User: The target is a chemotaxis protein from Pseudoalteromonas, possibly a single domain of it.

Target sequence: MNEIDSFCFRQESERLMKLCMAQMQLSLQQSDKEVEKLTSSFQELANICPQLETTIKQLNLTEHIEIDALHEKMRQQVNQSIVAFQFYDRLSQQLNHVINNLELLSQLTQDNTNLADESKWLELRTHVLKSYSMESEHLIFQAIMAGKDVPEAIQLQQTSSQPNDDIELF

Starting minibinder: MSKLIDAIETLIEIAPNIRGALRRLIEIAEASRDDGPDPPSLASRLREVAEEMREQSDALRRLRDELSQ

Predicted starting complex, target first:
């Protein structure tokens, strides 16, 4: 009843694990969206292939210019799809943040002498926050530290970063 | 064309592997609440999840290097 706030490493480790879970879940949702975009781009390219084949069958002479134009258009579509390359860097950063945080959490829990040392756990929490470079990572961090569970943190992040243009439709 | 297909295939393979690591991390967190595993066992299980995630990060890095060529 007269319990003053006392540090509990199991509570802190659970909170940090939930943070990692939320970041992993967000990464999966973003990856699914990008796979859909890449798949749609690939399907569009596949639709262009019959057009190119028909053009080739109808051209017999110096039609290399027209074939070169279609090939360049295909190359540009492939490059535009690959320009989502920034997404790969973002995903890689998100995964590396999770990996590093899990490794630090593992190191901190491995040695019983560190478990009761609240300052080590506060250093870890501070390091985790400072390592995040994205608004979505910060929003999830704040939600988890405020006691939200993983689904709540994801929902809050999505509501904050995606205002309303697709609130119901699929 | 073949590089775009490889990118899609890599992302498709990474997602279920990350989902498996996520499921394992959820199990660790649930087990550690009131009467969870001792700290060295918890540390070992967290390291295993980190290694699974590192395999996916390495796969992404290899794909990115391949796409840059």
């Amino acid at each position: 009843m007269n319990e003053i706030d006392s540090f509990c490493f199991r509570q802190e480790s659970e909170r940090l694990m939930k943070l990692c879970m939320a970041q992993m879940q967000l990464s999966l949702q973003q990856s699914d969206k990008e796979v859909e975009k890449l798949t749609s781009s690939f399907q569009e390219l596949a639709n262009i292939c019959p057009q190119l084949e028909t053009t080739i069958k109808q051209l017999n002479l110096t039609e290399h210019i027209e074939i070169d134009a279609l090939h360049e258009k295909m190359r540009q579509q492939v490059n535009q799809s690959i320009v989502a390359f920034q997404f790969y860097d973002r995903l890689s950063q998100q995964l590396n943040h999770v990996i590093n945080n899990l490794e630090l959490l593992s190191q901190l829990t491995q040695d019983n002498t560190n478990l009761a040392d609240e300052s080590k756990w506060l250093e870890l929490r501070t390091h985790v926050l400072k390592s995040y470079s994205m608004e979505s990572e910060h929003l999830i961090f704040q939600a988890i530290m405020a006691g939200k569970d993983v689904p709540e943190a994801i929902q809050l992040q999505q509501t904050s970063s995606q205002p309303n243009d697709d609130i119901e439709l699929f | 064309m073949s590089k775009l297909i490889d990118a899609i295939e890599t992302l498709i393979e990474i997602a279920p592997n990350i989902r498996g690591a996520l499921r394992r991390l959820i199990e660790i967190a649930e087990a550690s609440r009131d009467d969870g595993p001792d700290p060295p066992s918890l540390a070992s299980r967290l390291r295993e999840v980190a290694e699974e995630m590192r395999e996916q990060s390495d796969a992404l890095r290899r794909l990115r290097d391949e796409l840059s060529q």

All structures and binding effects here are computed predictions, not measurements.

What do the binder substitutions M1->L, L60->V and R61->N do?

Advisor: They are expected to enhance affinity, so this candidate becomes the template, the best design so far. In helix 2, V60 keeps leucine's contacts with target L91 and S92 and adds L95. N61 hydrogen-bonds to target S92, where arginine had no lasting partner. At the N-terminus, L1 keeps target F42 but loses L45. The closer fit around S92 may help, though no substitution is isolated.

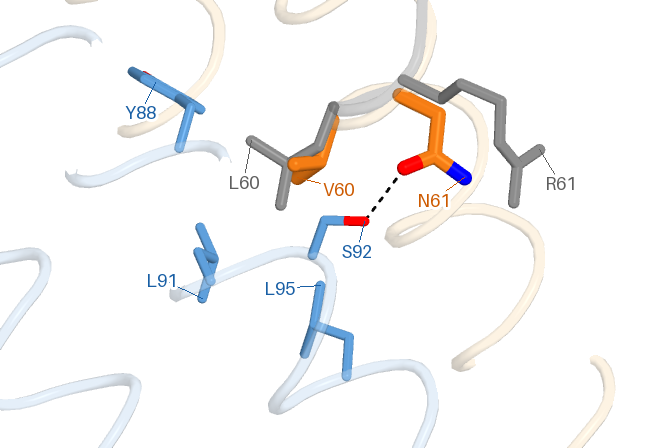
L60->V and R61->N beside target Y88, L91, S92 and L95, with old side chains gray, new ones orange and target residues blue. Here and below, any dashes link polar atoms that lie close in one sampled model; only those that persist from model to model count as bonds in the text.

User: What about A29->L with P37->V?

Advisor: That is a predicted loss, and the template stays. In helix 1, A29 touches only target M17, while leucine also reaches E14, K18 and M21. Loop position 37 just grazes target R10 either way. Neighboring binder R33 loses its packing against target E14, so leucine may crowd this spot, or the loop may miss its rigid proline.

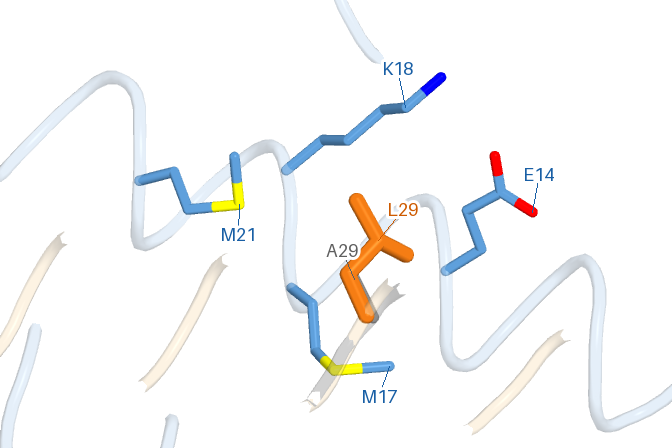
A29->L with target E14, M17, K18 and M21.

User: And A29->V, A43->G and S57->R?

Advisor: Predicted affinity is essentially unchanged, so none is kept. V29 adds target E14 to M17. In helix 2, G43 gives up alanine's packing on target S106, T109 and Q110, but its backbone hydrogen-bonds to T109 as well as S106. R57 retains serine's contact with target L95 and hydrogen bond to N96, and its longer chain lies across N96 and I99.

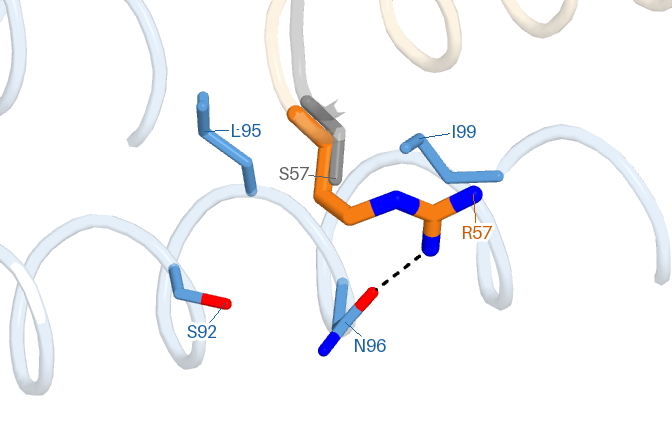
S57->R with target S92, L95, N96 and I99.

User: What if only A43->G and S57->R are made?

Advisor: Again the model sees no real difference, and the template stands. G43 and R57 make the same contacts as before, suggesting that valine at binder position 29 matters little. The pair could be individually neutral or could offset each other.

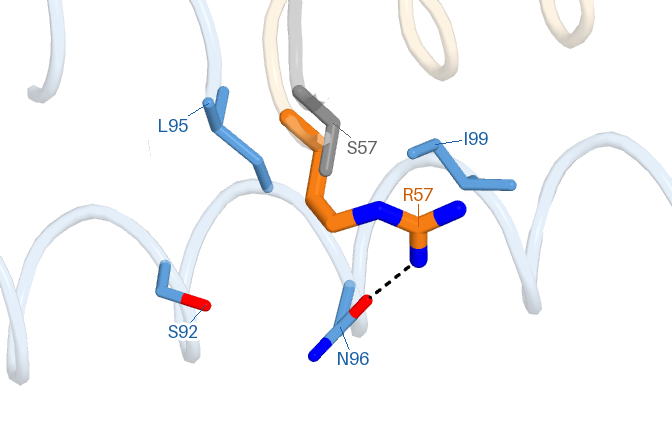
S57->R near target S92, L95, N96 and I99.

User: How does S57->R fare alongside I8->L and L67->S?

Advisor: This combination is predicted to stabilize the complex and becomes the template. R57 again spans target L95, N96 and I99. In helix 1, L8 rests on target L38 as isoleucine did, and near the C-terminus S67 still touches target F85 and Y88. Binder R19 also regains a salt bridge to target D32 that the starting design had. The contacts don't reveal which substitution is responsible.

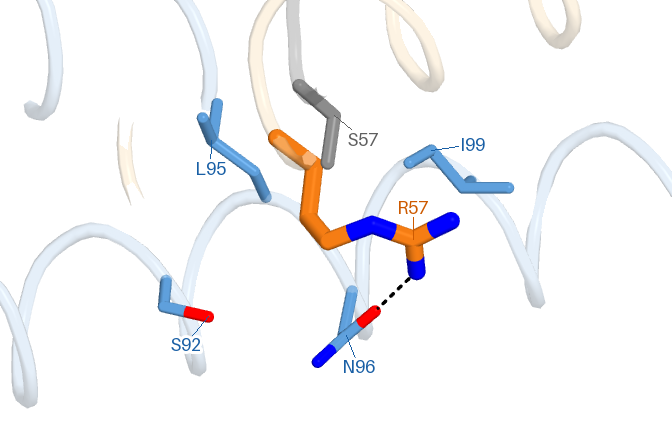
S57->R against target S92, L95, N96 and I99.

User: What happens with A50->V, R54->Y and L63->E?

Advisor: The candidate is far less likely to bind, by the model, and is dropped. It has no reliable placement, so only the old helix 2 contacts offer clues. A50 sits against target L102, R54 lies on I99 and pairs with E103, and L63 touches Y88. Added bulk, a lost salt bridge or a charge beside an aromatic ring could each contribute.

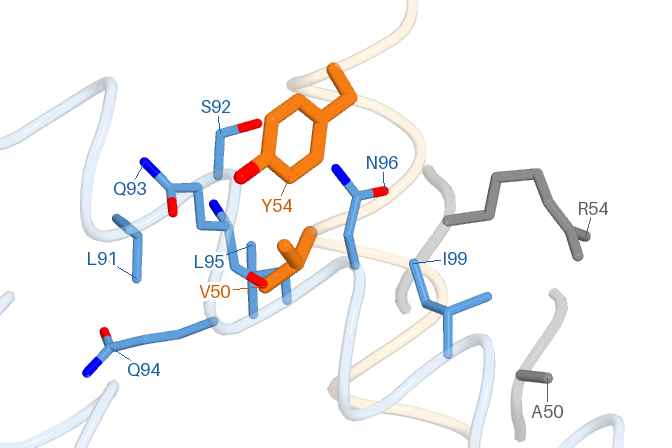
R54->Y and A50->V overlaid on the template's pose, with target L91, S92, Q93, Q94, L95, N96 and I99.

User: How about L4->A and L63->N?

Advisor: Affinity is expected to fall, so the template is unchanged. Early in helix 1, L4 touches target F42 and S81, but alanine reaches only S81. N63 still meets target Y88, with a more polar side chain. Both substitutions remove hydrocarbon from beside aromatic rings, a plausible cost despite new hydrogen bonds from binder A7 and T10 to target Y88.

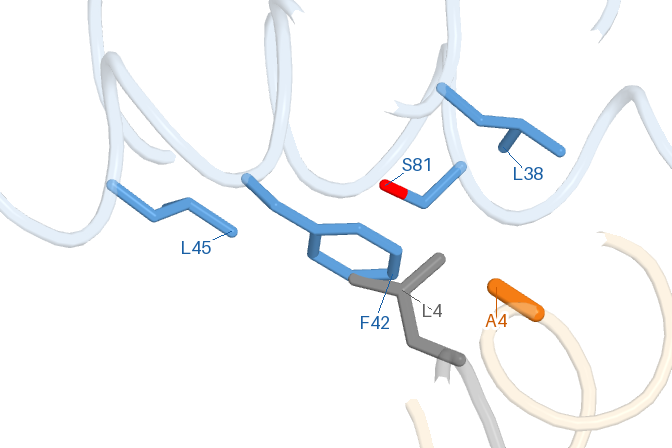
L4->A with target L38, F42, L45 and S81.

User: And A7->V, R54->Y and S67->W?

Advisor: They give a large predicted loss and are discarded. In helix 1, V7 presses on target Y88, which alanine only brushed. Y54 keeps target I99 but cannot form the salt bridge to E103. W67 holds target F85 and loses Y88, while binder S68 loses F85. Tyrosine at 54 has now appeared in two heavy predicted losses, though never alone.

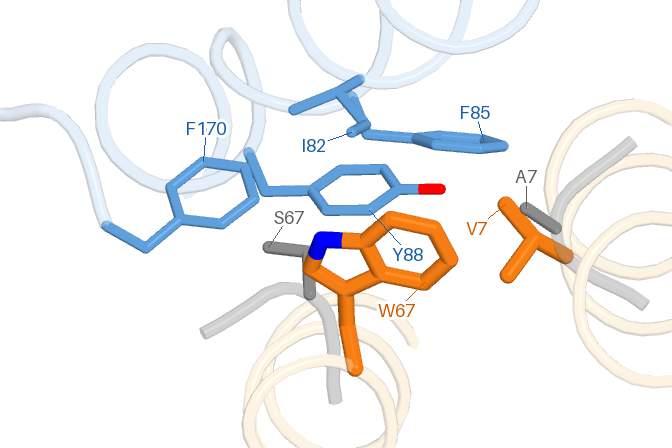
S67->W and A7->V with target I82, F85, Y88 and F170.

User: What do L1->R, R19->M and R57->Y do?

Advisor: They are predicted to destabilize the complex severely, so the template stays. R1 abandons target F42, as does nearby binder I5. In helix 1, M19 keeps target L28 but forfeits the D32 salt bridge. Y57 adds target S92 to its packing yet loses the hydrogen bond to N96. Losing both nonpolar cover and polar partners may outweigh the ring's broader reach.

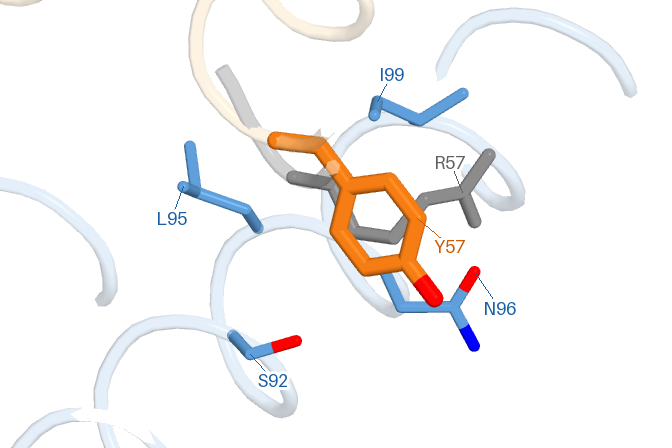
R57->Y with target S92, L95, N96 and I99.

User: What about I18->V, G36->V and V60->T?

Advisor: Predicted affinity drops sharply, and none is carried forward. The contacts explain little: V18 in helix 1 still touches target L28, T60 keeps Y88, L91 and S92, and V36 in the loop gains R10. Threonine may put a hydroxyl in a largely nonpolar site, or the loop may need glycine's flexibility, since binder S32 loses its backbone hydrogen bond to target R10.

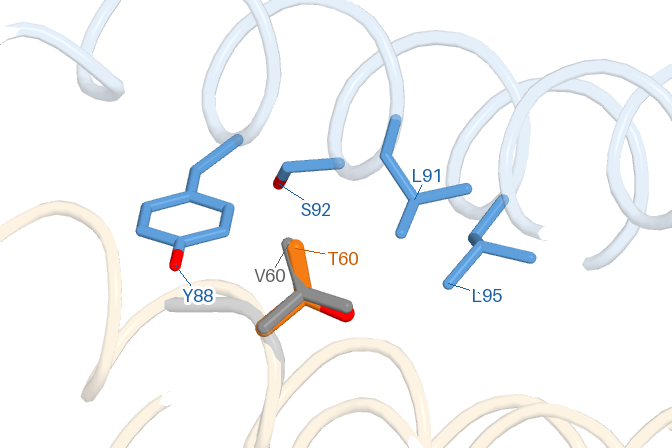
V60->T with target Y88, L91, S92 and L95.

User: How do I5->F, M53->S and R64->H compare?

Advisor: By the model, binding becomes much less likely, so the template holds. F5 in helix 1 meets target F42 as isoleucine did. In helix 2, M53 reaches target M24, V98 and I99, whereas serine touches only I99. H64 retains target Y88 and D89 but loses F85 and the D89 salt bridge. An underfilled hydrophobic patch and a missing charge pair are both plausible causes.

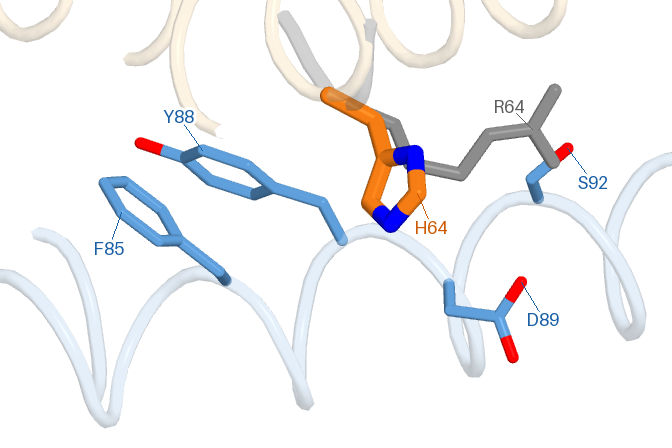
R64->H with target F85, Y88, D89 and S92.

User: And L8->W, I26->S and R54->Q?

Advisor: Affinity is expected to stay about level, and the template is retained. W8 extends from target L38 to F42 and hydrogen-bonds to T39. S26 in helix 1 still touches target M21. Q54 keeps target I99 and replaces the E103 salt bridge with a hydrogen bond. A neutral polar partner may therefore suffice for E103, unless tryptophan is masking a cost.

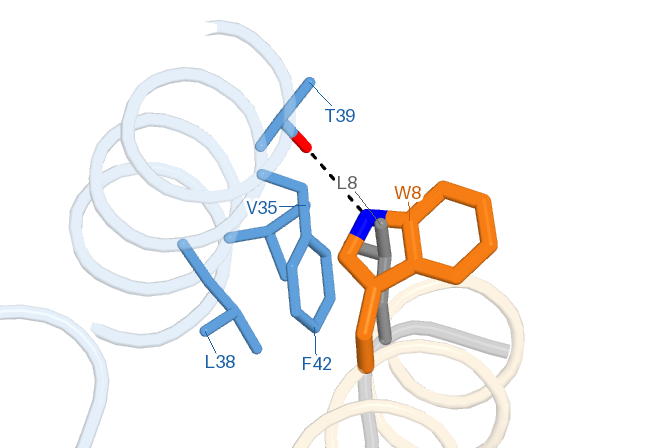
L8->W with target V35, L38, T39 and F42.

User: What comes of A21->L, A43->V and V60->N?

Advisor: The result is a large predicted loss, with no dependable binding geometry, and it is set aside. In the template, A21 in helix 1 skims target M24, A43 nestles against S106, T109 and Q110, and V60 meets Y88, L91 and S92. Enlarging the alanines may push the helices off the target, while asparagine, like threonine earlier, makes position 60 polar.

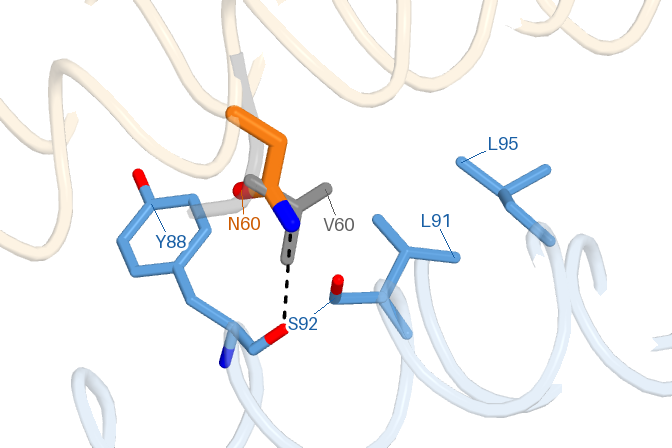
V60->N with target Y88, L91, S92 and L95.

User: How about R19->A, P39->S and R54->H?

Advisor: This candidate is much less likely to bind, by the model, and is not kept. Its placement is too uncertain to show new contacts. The substitutions remove the arginines that pair with target D32 and E103, along with the proline that starts helix 2 against target L115. Their separate costs are unknown.

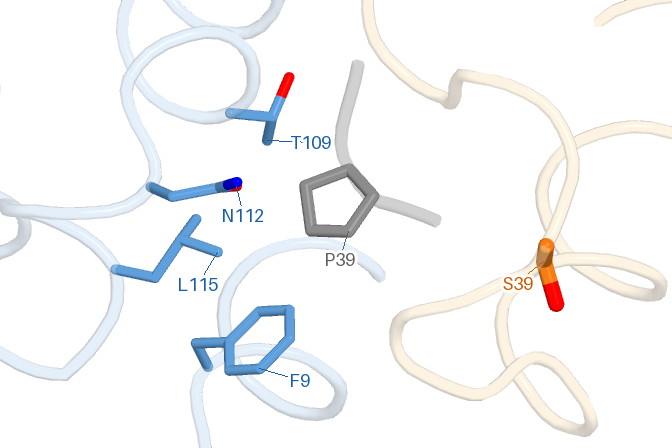
P39->S overlaid on the template's pose, with target F9, T109, N112 and L115.

User: What about L4->R, L46->Y and A50->L?

Advisor: They are expected to reduce affinity greatly, and the template remains. No trustworthy pose emerges. In the template, L4 rests on target F42 and S81, while in helix 2 L46 fits among M17, L105 and S106 and A50 faces L102. Arginine brings charge to a nonpolar contact, and larger side chains on successive turns may overfill the space under helix 2.

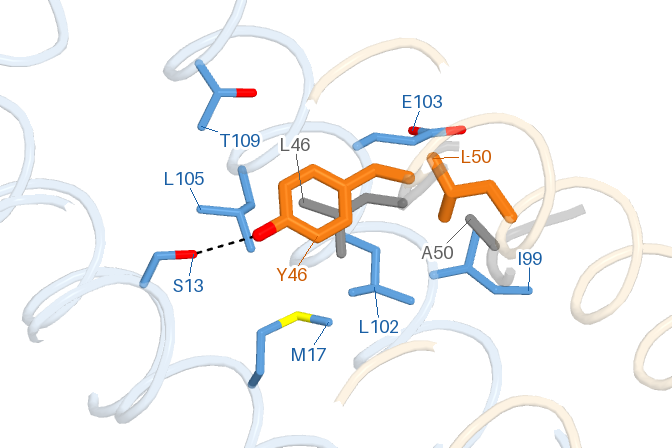
L46->Y and A50->L with target S13, M17, I99, L102, E103, L105 and T109.

User: And I5->W with S68->G?

Advisor: No appreciable change in affinity is predicted, so neither is adopted. W5 lies on target F42 just as isoleucine did, without finding another partner. At the end of helix 2, G68 has little of serine's contact with target F85. Both peripheral positions appear tolerant.

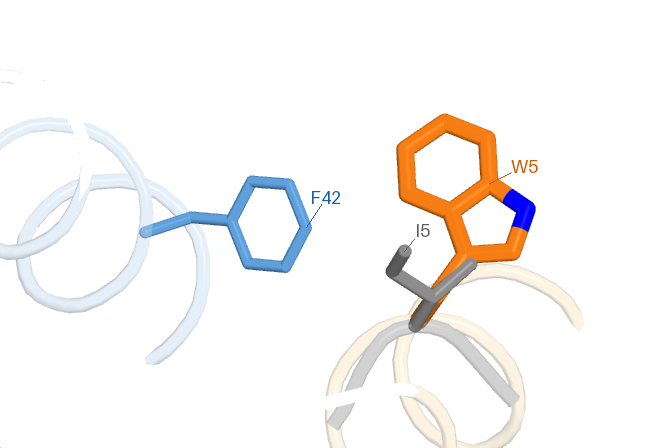
I5->W with target F42.

User: What do M53->L, R54->K and S67->H do?

Advisor: They leave the complex about as stable in the model, and the template stays. L53 covers target M24, V98 and I99 as methionine did. K54 preserves the contact with target I99 and the E103 salt bridge, and H67 keeps F85 and Y88. Retaining hydrophobic bulk at 53 and positive charge at 54 probably accounts for the tolerance.

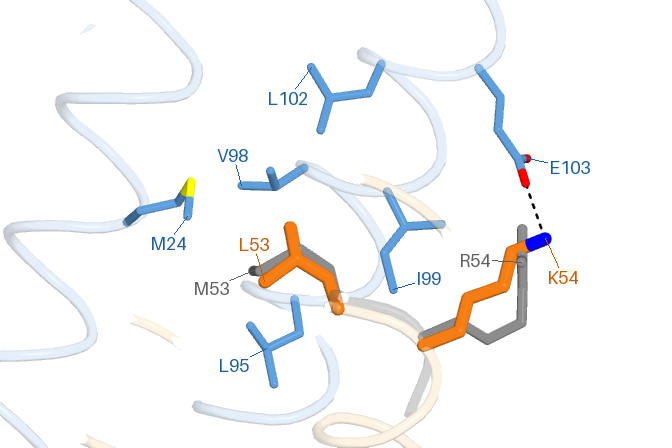
M53->L and R54->K with target M24, L95, V98, I99, L102 and E103.

User: How do A43->V and A50->G fare?

Advisor: The pair is predicted to destabilize the complex and is dropped. V43 still touches target S106, T109 and Q110 but loses the backbone hydrogen bond to S106. G50 only grazes target I99 and L102, where alanine sat against L102. Target E103 also switches its salt bridge from binder R54 to R47. Valine may hold the helix away, while glycine may leave a gap.

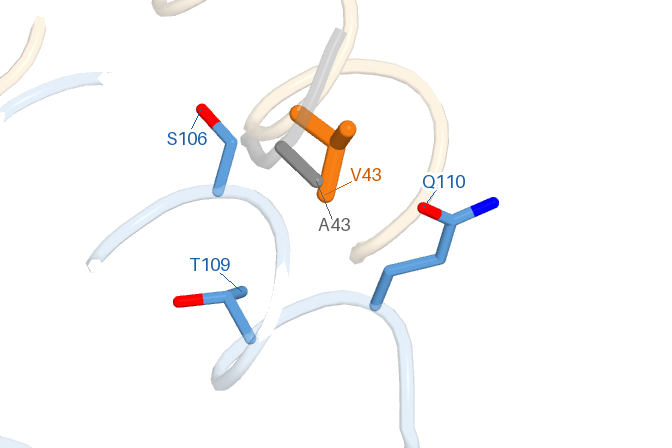
A43->V with target S106, T109 and Q110.

User: What about A15->L with A43->G?

Advisor: That is a predicted gain, and the candidate becomes the template. In helix 1, A15 only skirts target L28, S31 and D32, whereas leucine settles against S31. G43 again trades side-chain packing for backbone hydrogen bonds to target S106 and T109. Since earlier candidates with G43 were level, leucine may supply the benefit, but it is never tested alone.

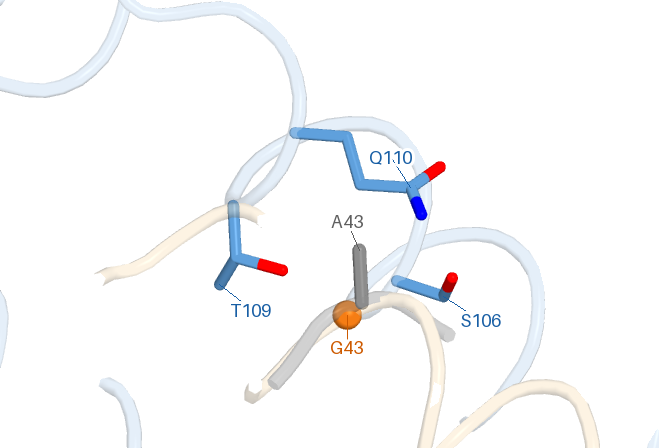
A43->G with target S106, T109 and Q110.

User: Which design is best overall?

Advisor: This latest template, which is expected to bind far better than the start and has a confidently modeled interface. It carries M1->L, I8->L, A15->L, A43->G, S57->R, L60->V, R61->N and L67->S.

Final sequence: LSKLIDALETLIEILPNIRGALRRLIEIAEASRDDGPDPPSLGSRLREVAEEMREQRDAVNRLRDESSQ

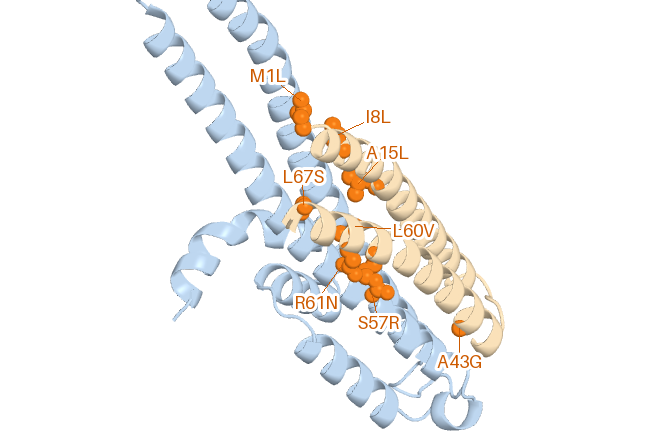
The whole final complex, with the target pale blue, the binder pale orange and side chains that differ from the start as orange spheres.

User: What does this target want from a binder?

Advisor: The predictions favor two helices with well-fitted nonpolar faces, though grouped substitutions make each preference an inference. Binder L1, L4 and I5 cover target F42, L8 meets L38, L11 meets V35, F87 and Y88, and L15 reaches S31. Binder L22, L25 and L46, with methionine or leucine at 53, cover the hydrophobic stretch that includes target M17, M21, M24, I99 and L102. Binder V60 and L63 adjoin target Y88.

Around that core, the predictions favor polar partners: binder R19 for target D32, R64 for D89, R57 for N96, N61 for S92, and arginine, lysine or perhaps glutamine at 54 for E103. Close approaches suit small binder residues, with glycine or alanine at 43, alanine at 50, and alanine or valine at 29.

The predictions argue against polar or charged replacements at binder positions 1, 4, 53, 60 and 63, rings at 54, stripping the charge from 19 or 64, and extra bulk at 43, 46 or 50. Tryptophan at 5 or 8 seems tolerated, but brings no predicted gain in the combinations tried.